Side-chain changes in a minibinder against a DUF3368 protein

The target was a DUF3368 domain-containing protein from a Candidatus Woesearchaeota archaeon.

Target sequence: MIVNASPLIIFGKLNRIDILKNLYKKIEITNEVYREVVLKGVEQNLRDALVVKEHIDDKNINIFTLAPKFFDTASRIQLIYNIDIGEAETIALALQLNKKEIIIDEIAAREAAKAFGIKTIGSLRVLLIAYREGLIDKEEINNFINEMENSKYRFSTKVLLEFWDLLGKIKKK

Starting binder sequence: SESSLLSDDGDGDDDDSGFLPPRLRRQLRRAARDLSAARDNGDDVDPIQERIPAILDAMLPAVLRARQ

Backbone model:
């Protein structure tokens, strides 16, 4: 499963990269995602960056280099769909590795992936799936959301209301 | 919107790229599918890989018009 920067940060802040491993087995990221999340985050002493770095060191997350043709494809995707180069490279890596699905949060990047027949899953959707599969409980989810609000990093009220509504409808298996 | 955080992409008939020529959008999806099939079959991927950048370049006039 190829994972973009935003989902990697979210599960790093939760300290639950193990959820991605349990659901998807193999986690792949681009060098650009590695630079953005880990190298920049460690330089800024971000705790989620250190968590992600540990999982890379433990081989739970694998870093892939785009072949030259796929760098060129990513640059065109960036231009055509007006998305960040990191998002475009994540989509290009899906083409390179023959992946049918990626974890990515940005709407414009979702639209770009769909153009290639690549399915997308958002980070909070993955968290709902994890709850259904018994990998996380409501108490831990609630604590995470409260931590995000107290740290001035927060989801919009609209997203949280939809998330809580969906969470309340799930029958945990 | 931030609702993409909750998205689960079922099957995407997608109208948000409506400014892109429909023929080029279909060609792009077909090229991606052909690339996937060629890898699964162990076929030569090089001819298919060249089609994707060419299709994206052909979309550029429509993108430039949409941004004006």
């Amino acid at each position: 499963m190829i994972v973009n920067a935003s989902p990697l940060i979210i599960f790093g802040k939760l300290n639950r990269i193990d959820i991605l491993k349990n659901l998807y087995k193999k986690i792949e990221i681009t060098n650009e995602v590695y630079r953005e999340v880990v190298l920049k985050g460690v330089e800024q002493n971000l705790r989620d960056a250190l968590v992600v770095k540990e999982h890379i060191d433990d081989k739970n997350i694998n870093i892939f280099t785009l072949a030259p043709k796929f760098f060129d494809t990513a640059s065109r995707i960036q231009l055509i769909y007006n998305i960040d180069i990191g998002e475009a490279e994540t989509i290009a890596l899906a083409l390179q590795l023959n992946k049918k699905e990626i974890i990515i949060d940005e709407i414009a990047a979702r639209e770009a992936a769909k153009a290639f027949g690549i399915k997308t899953i958002g980070s909070l959707r993955v968290l709902l799936i994890a709850y259904r599969e018994g990998l996380i409980d409501k108490e831990e989810i609630n604590n995470f959301i409260n931590e995000m609000e107290n740290s001035k990093y927060r989801f919009s009220t609209k997203v949280l209301l939809e998330f809580w509504d969906l969470l309340g409808k799930i029958k945990k298996k | 919107s931030e609702s993409s955080l909750l998205s689960d992409d079922g099957d995407g008939d997608d109208d948000d790229s409506g400014f892109l020529p429909p023929r080029l959008r279909r060609q792009l999806r077909r090229a991606a599918r052909d690339l996937s099939a060629a890898r699964d079959n162990g076929d030569d991927v090089d001819p298919i890989q060249e089609r994707i950048p060419a299709i994206l370049d052909a979309m550029l006039p429509a993108v430039l018009r949409a941004r004006q």

All structures and effects on binding described here were computed, not measured.

The first variant made the change Leu5Tyr in the starting binder, the initial reference. Leu5, in the binder's first helix, lay against target Asp105, Leu124 and Phe155 and formed backbone hydrogen bonds with target Ser123, Leu124 and Arg125. Predicted affinity was essentially unchanged, and leucine stayed. Tyrosine kept these contacts and also reached target Ile10 and Val159, while binder Glu2 lost a hydrogen bond to the backbone of target Ser156. The site apparently had room for a ring without rewarding it.

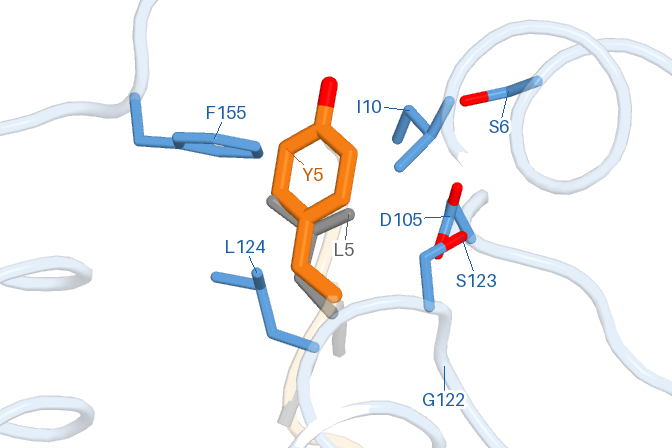
Leu5Tyr, with the old side chain in gray, the new one in orange and target residues, including Ile10, Leu124 and Phe155, in blue. These views use one predicted model apiece and draw its polar contacts as dashes; a bond that most other predictions lack is treated as absent in the text.

Phe19Leu altered a residue in the binder's long loop that only grazed target Ile80. The modelled interaction got weaker, so phenylalanine was retained. Leucine found no consistent contact with the target. The larger ring may have been better at reaching this hydrophobic surface or supporting the loop, though so light a contact explains little.

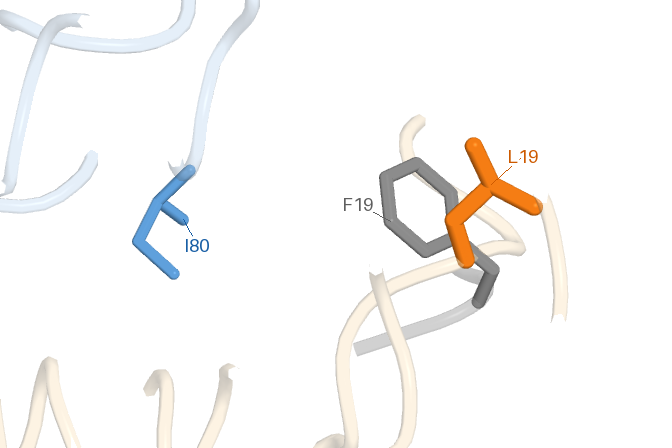
Phe19Leu beside target Ile80.

Ile52Val/Leu60Phe changed the binder's third helix, where Ile52 rested on target Phe116 and Leu60 on target Leu79 and Ile80. Predicted affinity was far lower, and the pair was dropped. The binder could no longer be placed reliably on the target, leaving no new contacts to interpret. Valine may have left a gap, or phenylalanine may have crowded its neighbors, but the effects could not be separated.

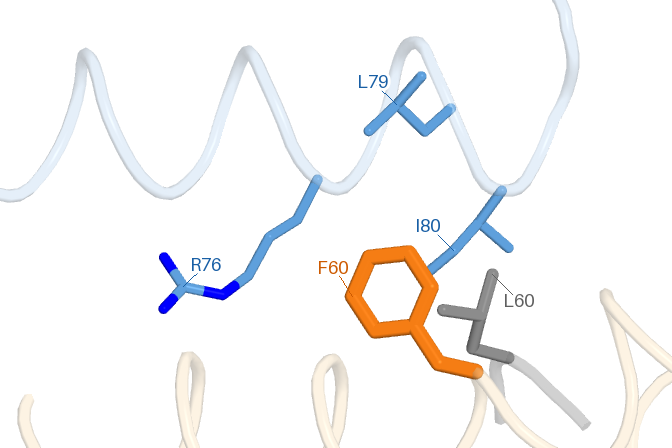
Leu60Phe with target Arg76, Leu79 and Ile80.

Gly10Thr added a side chain at a binder loop position that had no lasting contact with the target. The modelled interaction held level, and the reference stood. Threonine made no stable contact either, suggesting that the loop did not depend on glycine's flexibility here.

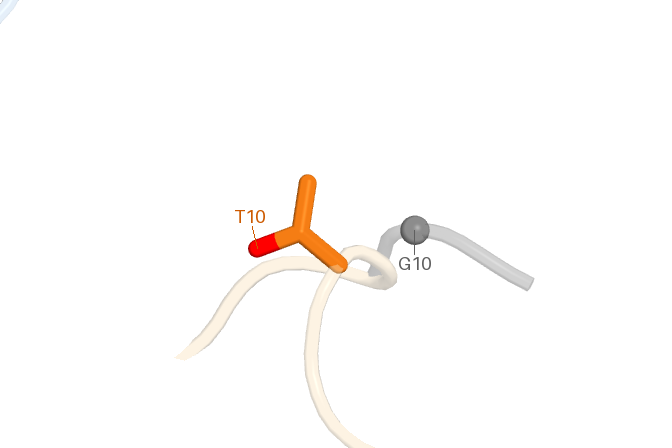
Gly10Thr, with no target residue near enough to be drawn.

Asp57Glu lengthened an acidic side chain in the binder's third helix that both lay against target Arg76 and formed a salt bridge with it. The variant had lower predicted affinity and was set aside. Glutamate preserved the salt bridge but lost the packing, and contacts shifted as far away as binder Leu20, Ser36 and Arg39. With the charge unchanged, the shorter aspartate probably suited the spacing better.

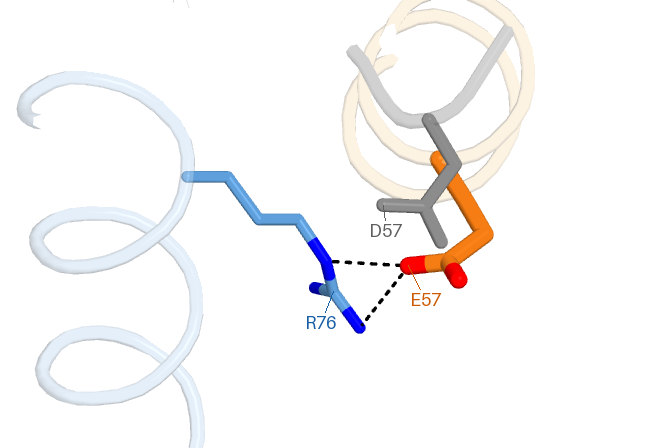
Asp57Glu next to target Arg76.

Gly10Gln put a longer polar side chain in place of the binder's loop glycine, which had no regular partner on the target. Predicted affinity hardly moved, and glycine remained. Glutamine merely brushed target Lys119, presumably too lightly to matter.

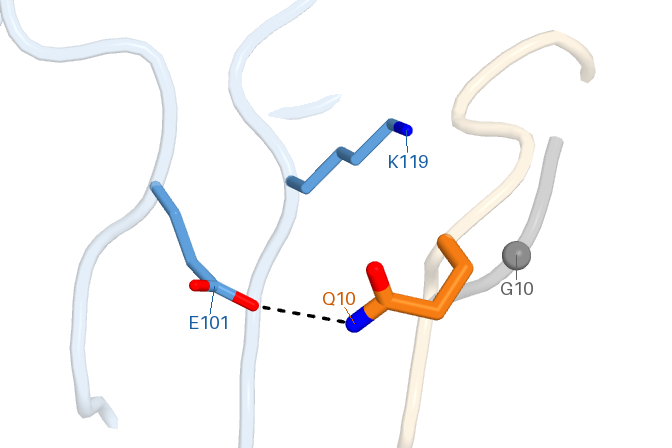
Gly10Gln with target Glu101 and Lys119.

Leu28Val/Pro53Leu involved the binder's second and third helices. Leu28 had contacted target Phe116, and Pro53 had sat against target Arg76. The modelled interaction got stronger, and this variant became the reference. Val28 now met target Ala115, while Leu53 kept Arg76 and added target Thr73 and Phe116. Binder Leu35 also settled onto Phe116 and binder Phe19 onto target Tyr81, although binder Leu20 left target Ile80. Replacing proline can regularize a helix, and a smaller residue at 28 may have let the helices close differently around Phe116. This variant alone could not divide the credit.

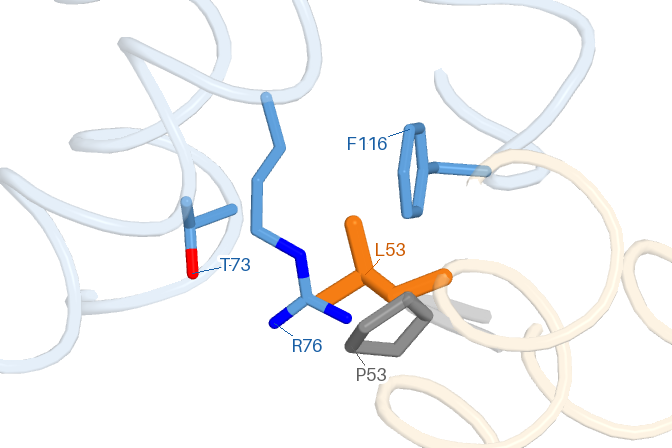
Pro53Leu with target Thr73, Arg76 and Phe116, the old binder superimposed on the new pose.

Leu5Tyr was then made in the new reference, where Leu5 still lay against target Asp105, Leu124 and Phe155. There was no appreciable difference in predicted affinity, and the change was not kept. Tyrosine added target Ile10 and preserved the backbone hydrogen bonds, which may matter more here than extra side-chain surface.

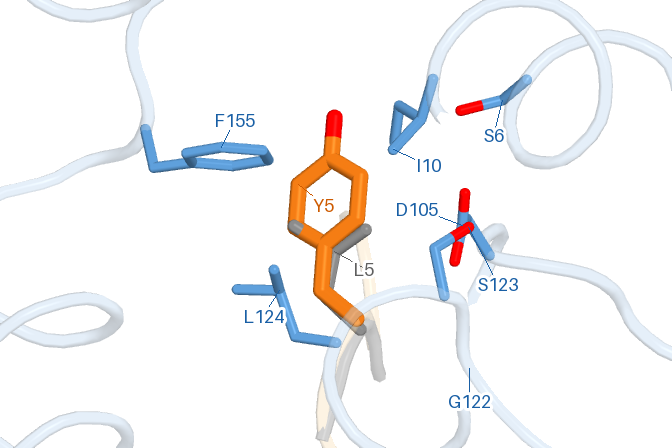
Leu5Tyr among target Ile10, Asp105, Leu124 and Phe155.

Ala54Glu placed a negative charge in the binder's third helix, where alanine had only skimmed target Arg76. The modelled interaction was about as strong as before, so alanine stayed. Glutamate also made only glancing contact and formed no salt bridge. An opposite charge nearby was apparently not enough without suitable geometry.

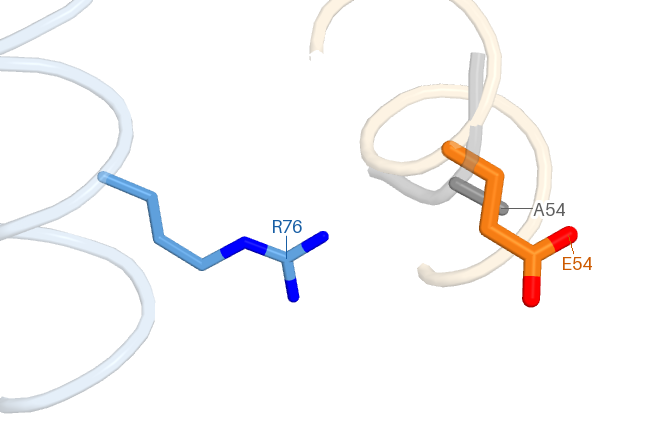
Ala54Glu near target Arg76.

Glu50Arg reversed a charge one turn earlier in that helix, at a residue in marginal contact with target Lys69 and Arg76. This left predicted affinity much the same, and the reference was retained. Arginine had no persistent target contact, perhaps because its flexible side chain could turn away from those positive charges.

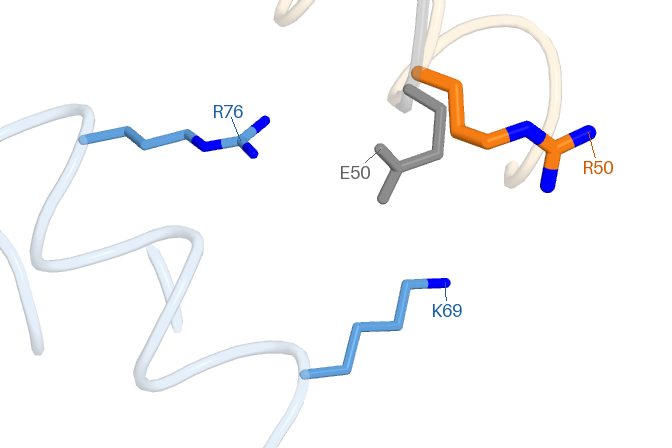
Glu50Arg with target Lys69 and Arg76.

Arg39Gln removed a charge from the binder's second helix. Arg39 had lain against target Lys100 and hydrogen-bonded to the backbone of target Phe116 and Gly117. Predicted affinity was higher, and the change was carried into the reference. Glutamine gave up those hydrogen bonds and nestled against target Asn98 and Lys100. Binder Ser36 gained a hydrogen bond to Lys100, and binder Leu56 reached target Ala115. A shorter, neutral side chain plausibly eased repulsion from the lysine, outweighing the lost bonds.

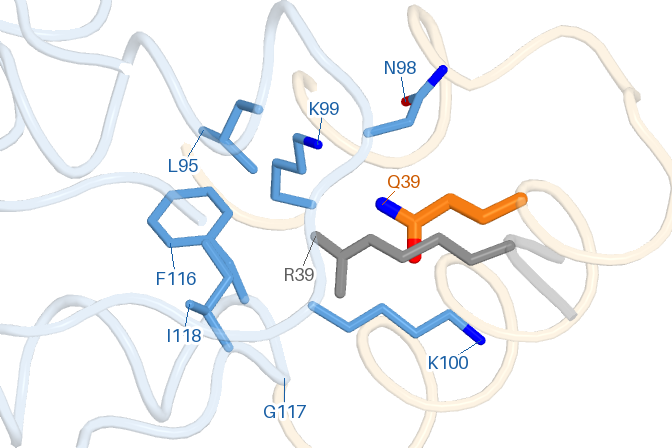
Arg39Gln with target Asn98, Lys100, Phe116 and Gly117.

Asp13Glu extended a binder loop residue that made faint contact with target Lys114. The modelled interaction was neither clearly stronger nor weaker, and aspartate was kept. Glutamate held no consistent contact, so its extra reach seemingly went unused.

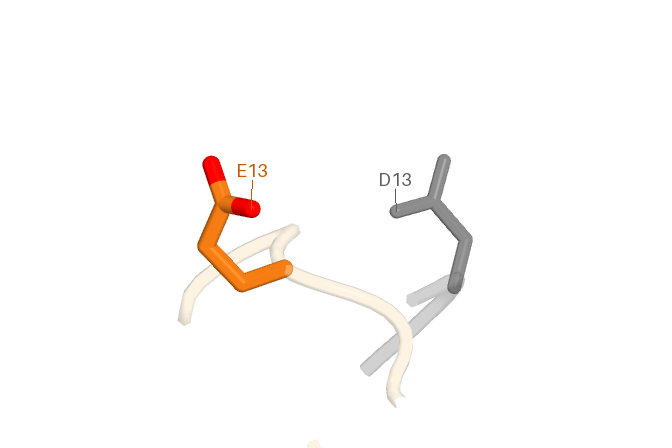
Asp13Glu, with the old binder superimposed on the new pose and no target residue close enough to be drawn.

Leu56Phe enlarged a residue in the binder's third helix that sat among target Ile80, Tyr81, Ala115 and Phe116. The result was a stronger modelled interaction and a new reference. Phenylalanine kept Ile80, Tyr81 and Phe116 but no longer met Ala115, while binder Val63 gained contact with Ile80. The ring probably fitted this hydrophobic, partly aromatic patch more snugly, even without acquiring a new partner.

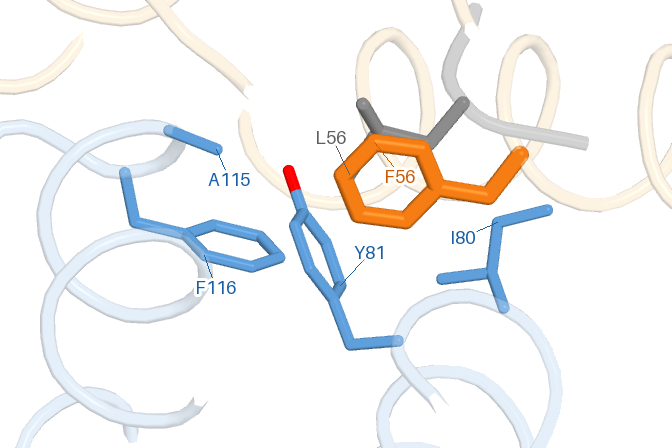
Leu56Phe among target Ile80, Tyr81, Ala115 and Phe116.

Leu5Tyr/Val28Leu combined the tyrosine with a return to the original residue at binder position 28. Leu5 had its usual contacts with target Asp105, Leu124 and Phe155, and Val28 touched target Ala115. Predicted affinity fell sharply, and neither change was adopted. Tyr5 added target Ile10 and Val159, and Leu28 switched to target Phe116. Binder Leu35 lost its contact with Phe116, and binder Phe19 lost target Ile80. Since tyrosine had been neutral earlier, the likelier cause was the longer leucine displacing its neighbors.

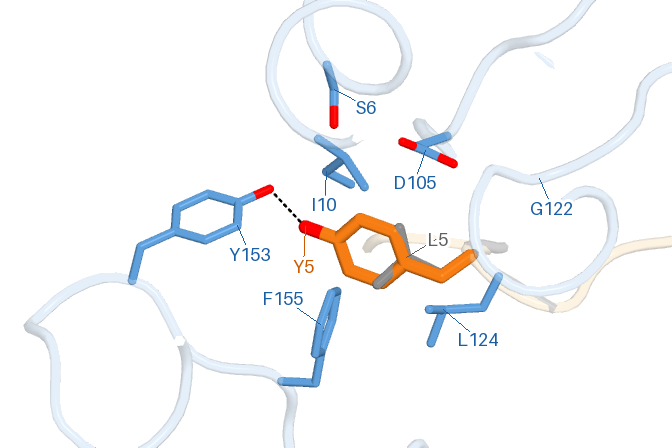
Leu5Tyr with target Ile10, Leu124, Tyr153 and Phe155.

Leu5Tyr was next made alone in the same reference, replacing the leucine that met target Asp105, Leu124 and Phe155. The modelled interaction stayed about level, so the reference did not change. Tyrosine again reached target Ile10 and Val159, to no evident advantage. This comparison pointed to Val28Leu as the source of the preceding loss, at least alongside Tyr5, and suggested that the repacked helices needed the smaller valine.

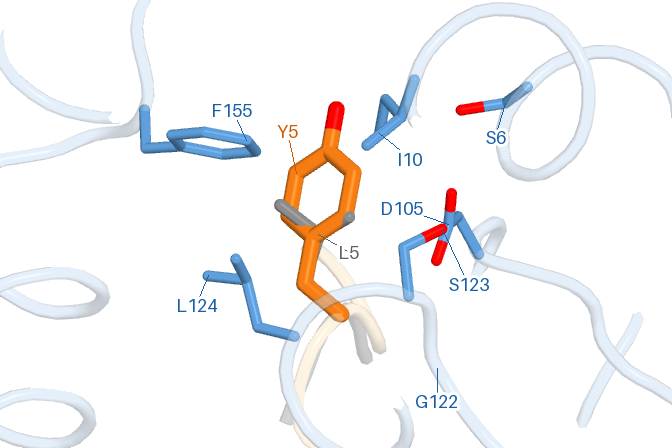
Leu5Tyr beside target Ile10, Asp105, Ser123, Leu124 and Phe155.

Ser7Ala/Leu60Ala trimmed side chains in the binder's loop and third helix. Ser7 had touched target Arg110 and formed a backbone hydrogen bond with target Gly122, while Leu60 had covered target Leu79 and Ile80. Predicted affinity was little affected, and the pair was not carried forward. Ala7 preserved both interactions, which evidently needed no hydroxyl. Ala60 scarcely reached its former partners, but binder Leu64 came into contact with Leu79 and may have compensated.

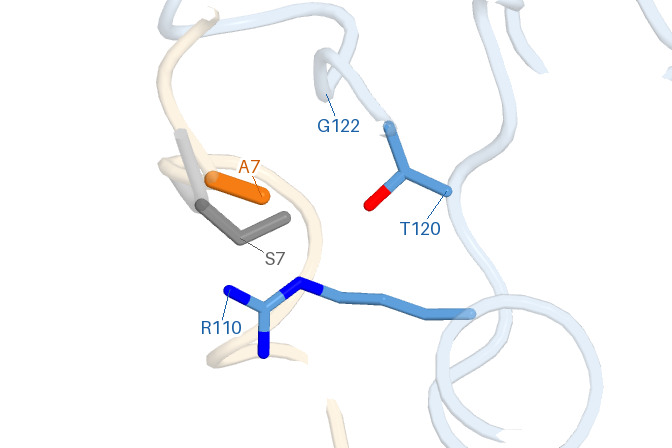
Ser7Ala with target Arg110, Thr120 and Gly122.

The best design overall carried Leu28Val/Arg39Gln/Pro53Leu/Leu56Phe, and its predicted affinity was far higher than that of the starting binder.

Final binder sequence: SESSLLSDDGDGDDDDSGFLPPRLRRQVRRAARDLSAAQDNGDDVDPIQERILAIFDAMLPAVLRARQ

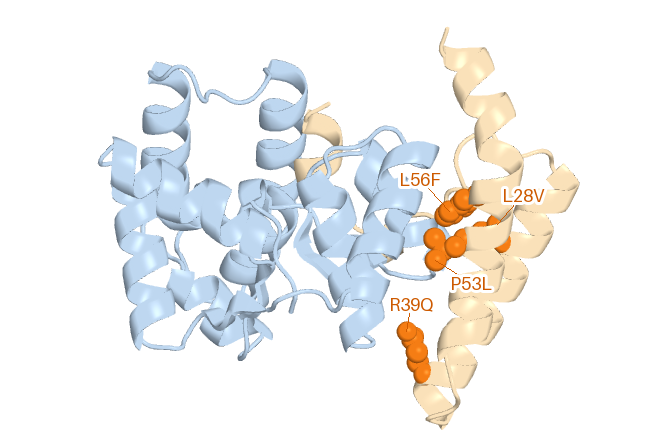
The whole final complex, with the target in pale blue, the binder in pale orange and side chains that differ from the start as orange spheres.

The predictions favored a binder that fitted closely over the hydrophobic surface formed by target Ile80, Tyr81, Ala115 and Phe116. On the binder, that meant aromatic rings at 19 and 56, a compact valine at 28 together with leucine at 53, and the nonpolar Ala32, Leu35 and Ile52 around target Phe116. At the polar rim, they preferred a neutral glutamine at binder position 39 beside target Lys100 and a short aspartate at 57 against target Arg76. Binder residues 5 to 7 supplied another anchor through backbone hydrogen bonds to target Gly122 through Arg125, with leucine and tyrosine serving about equally at 5.

The changes to avoid, according to the same predictions, were leucine at binder position 19, glutamate at 57, leucine at 28 in the repacked interface, and the Ile52Val/Leu60Phe pair. The substitutions tried at binder positions 10, 13, 50 and 54, on the fringe of the interface, made little difference to predicted affinity.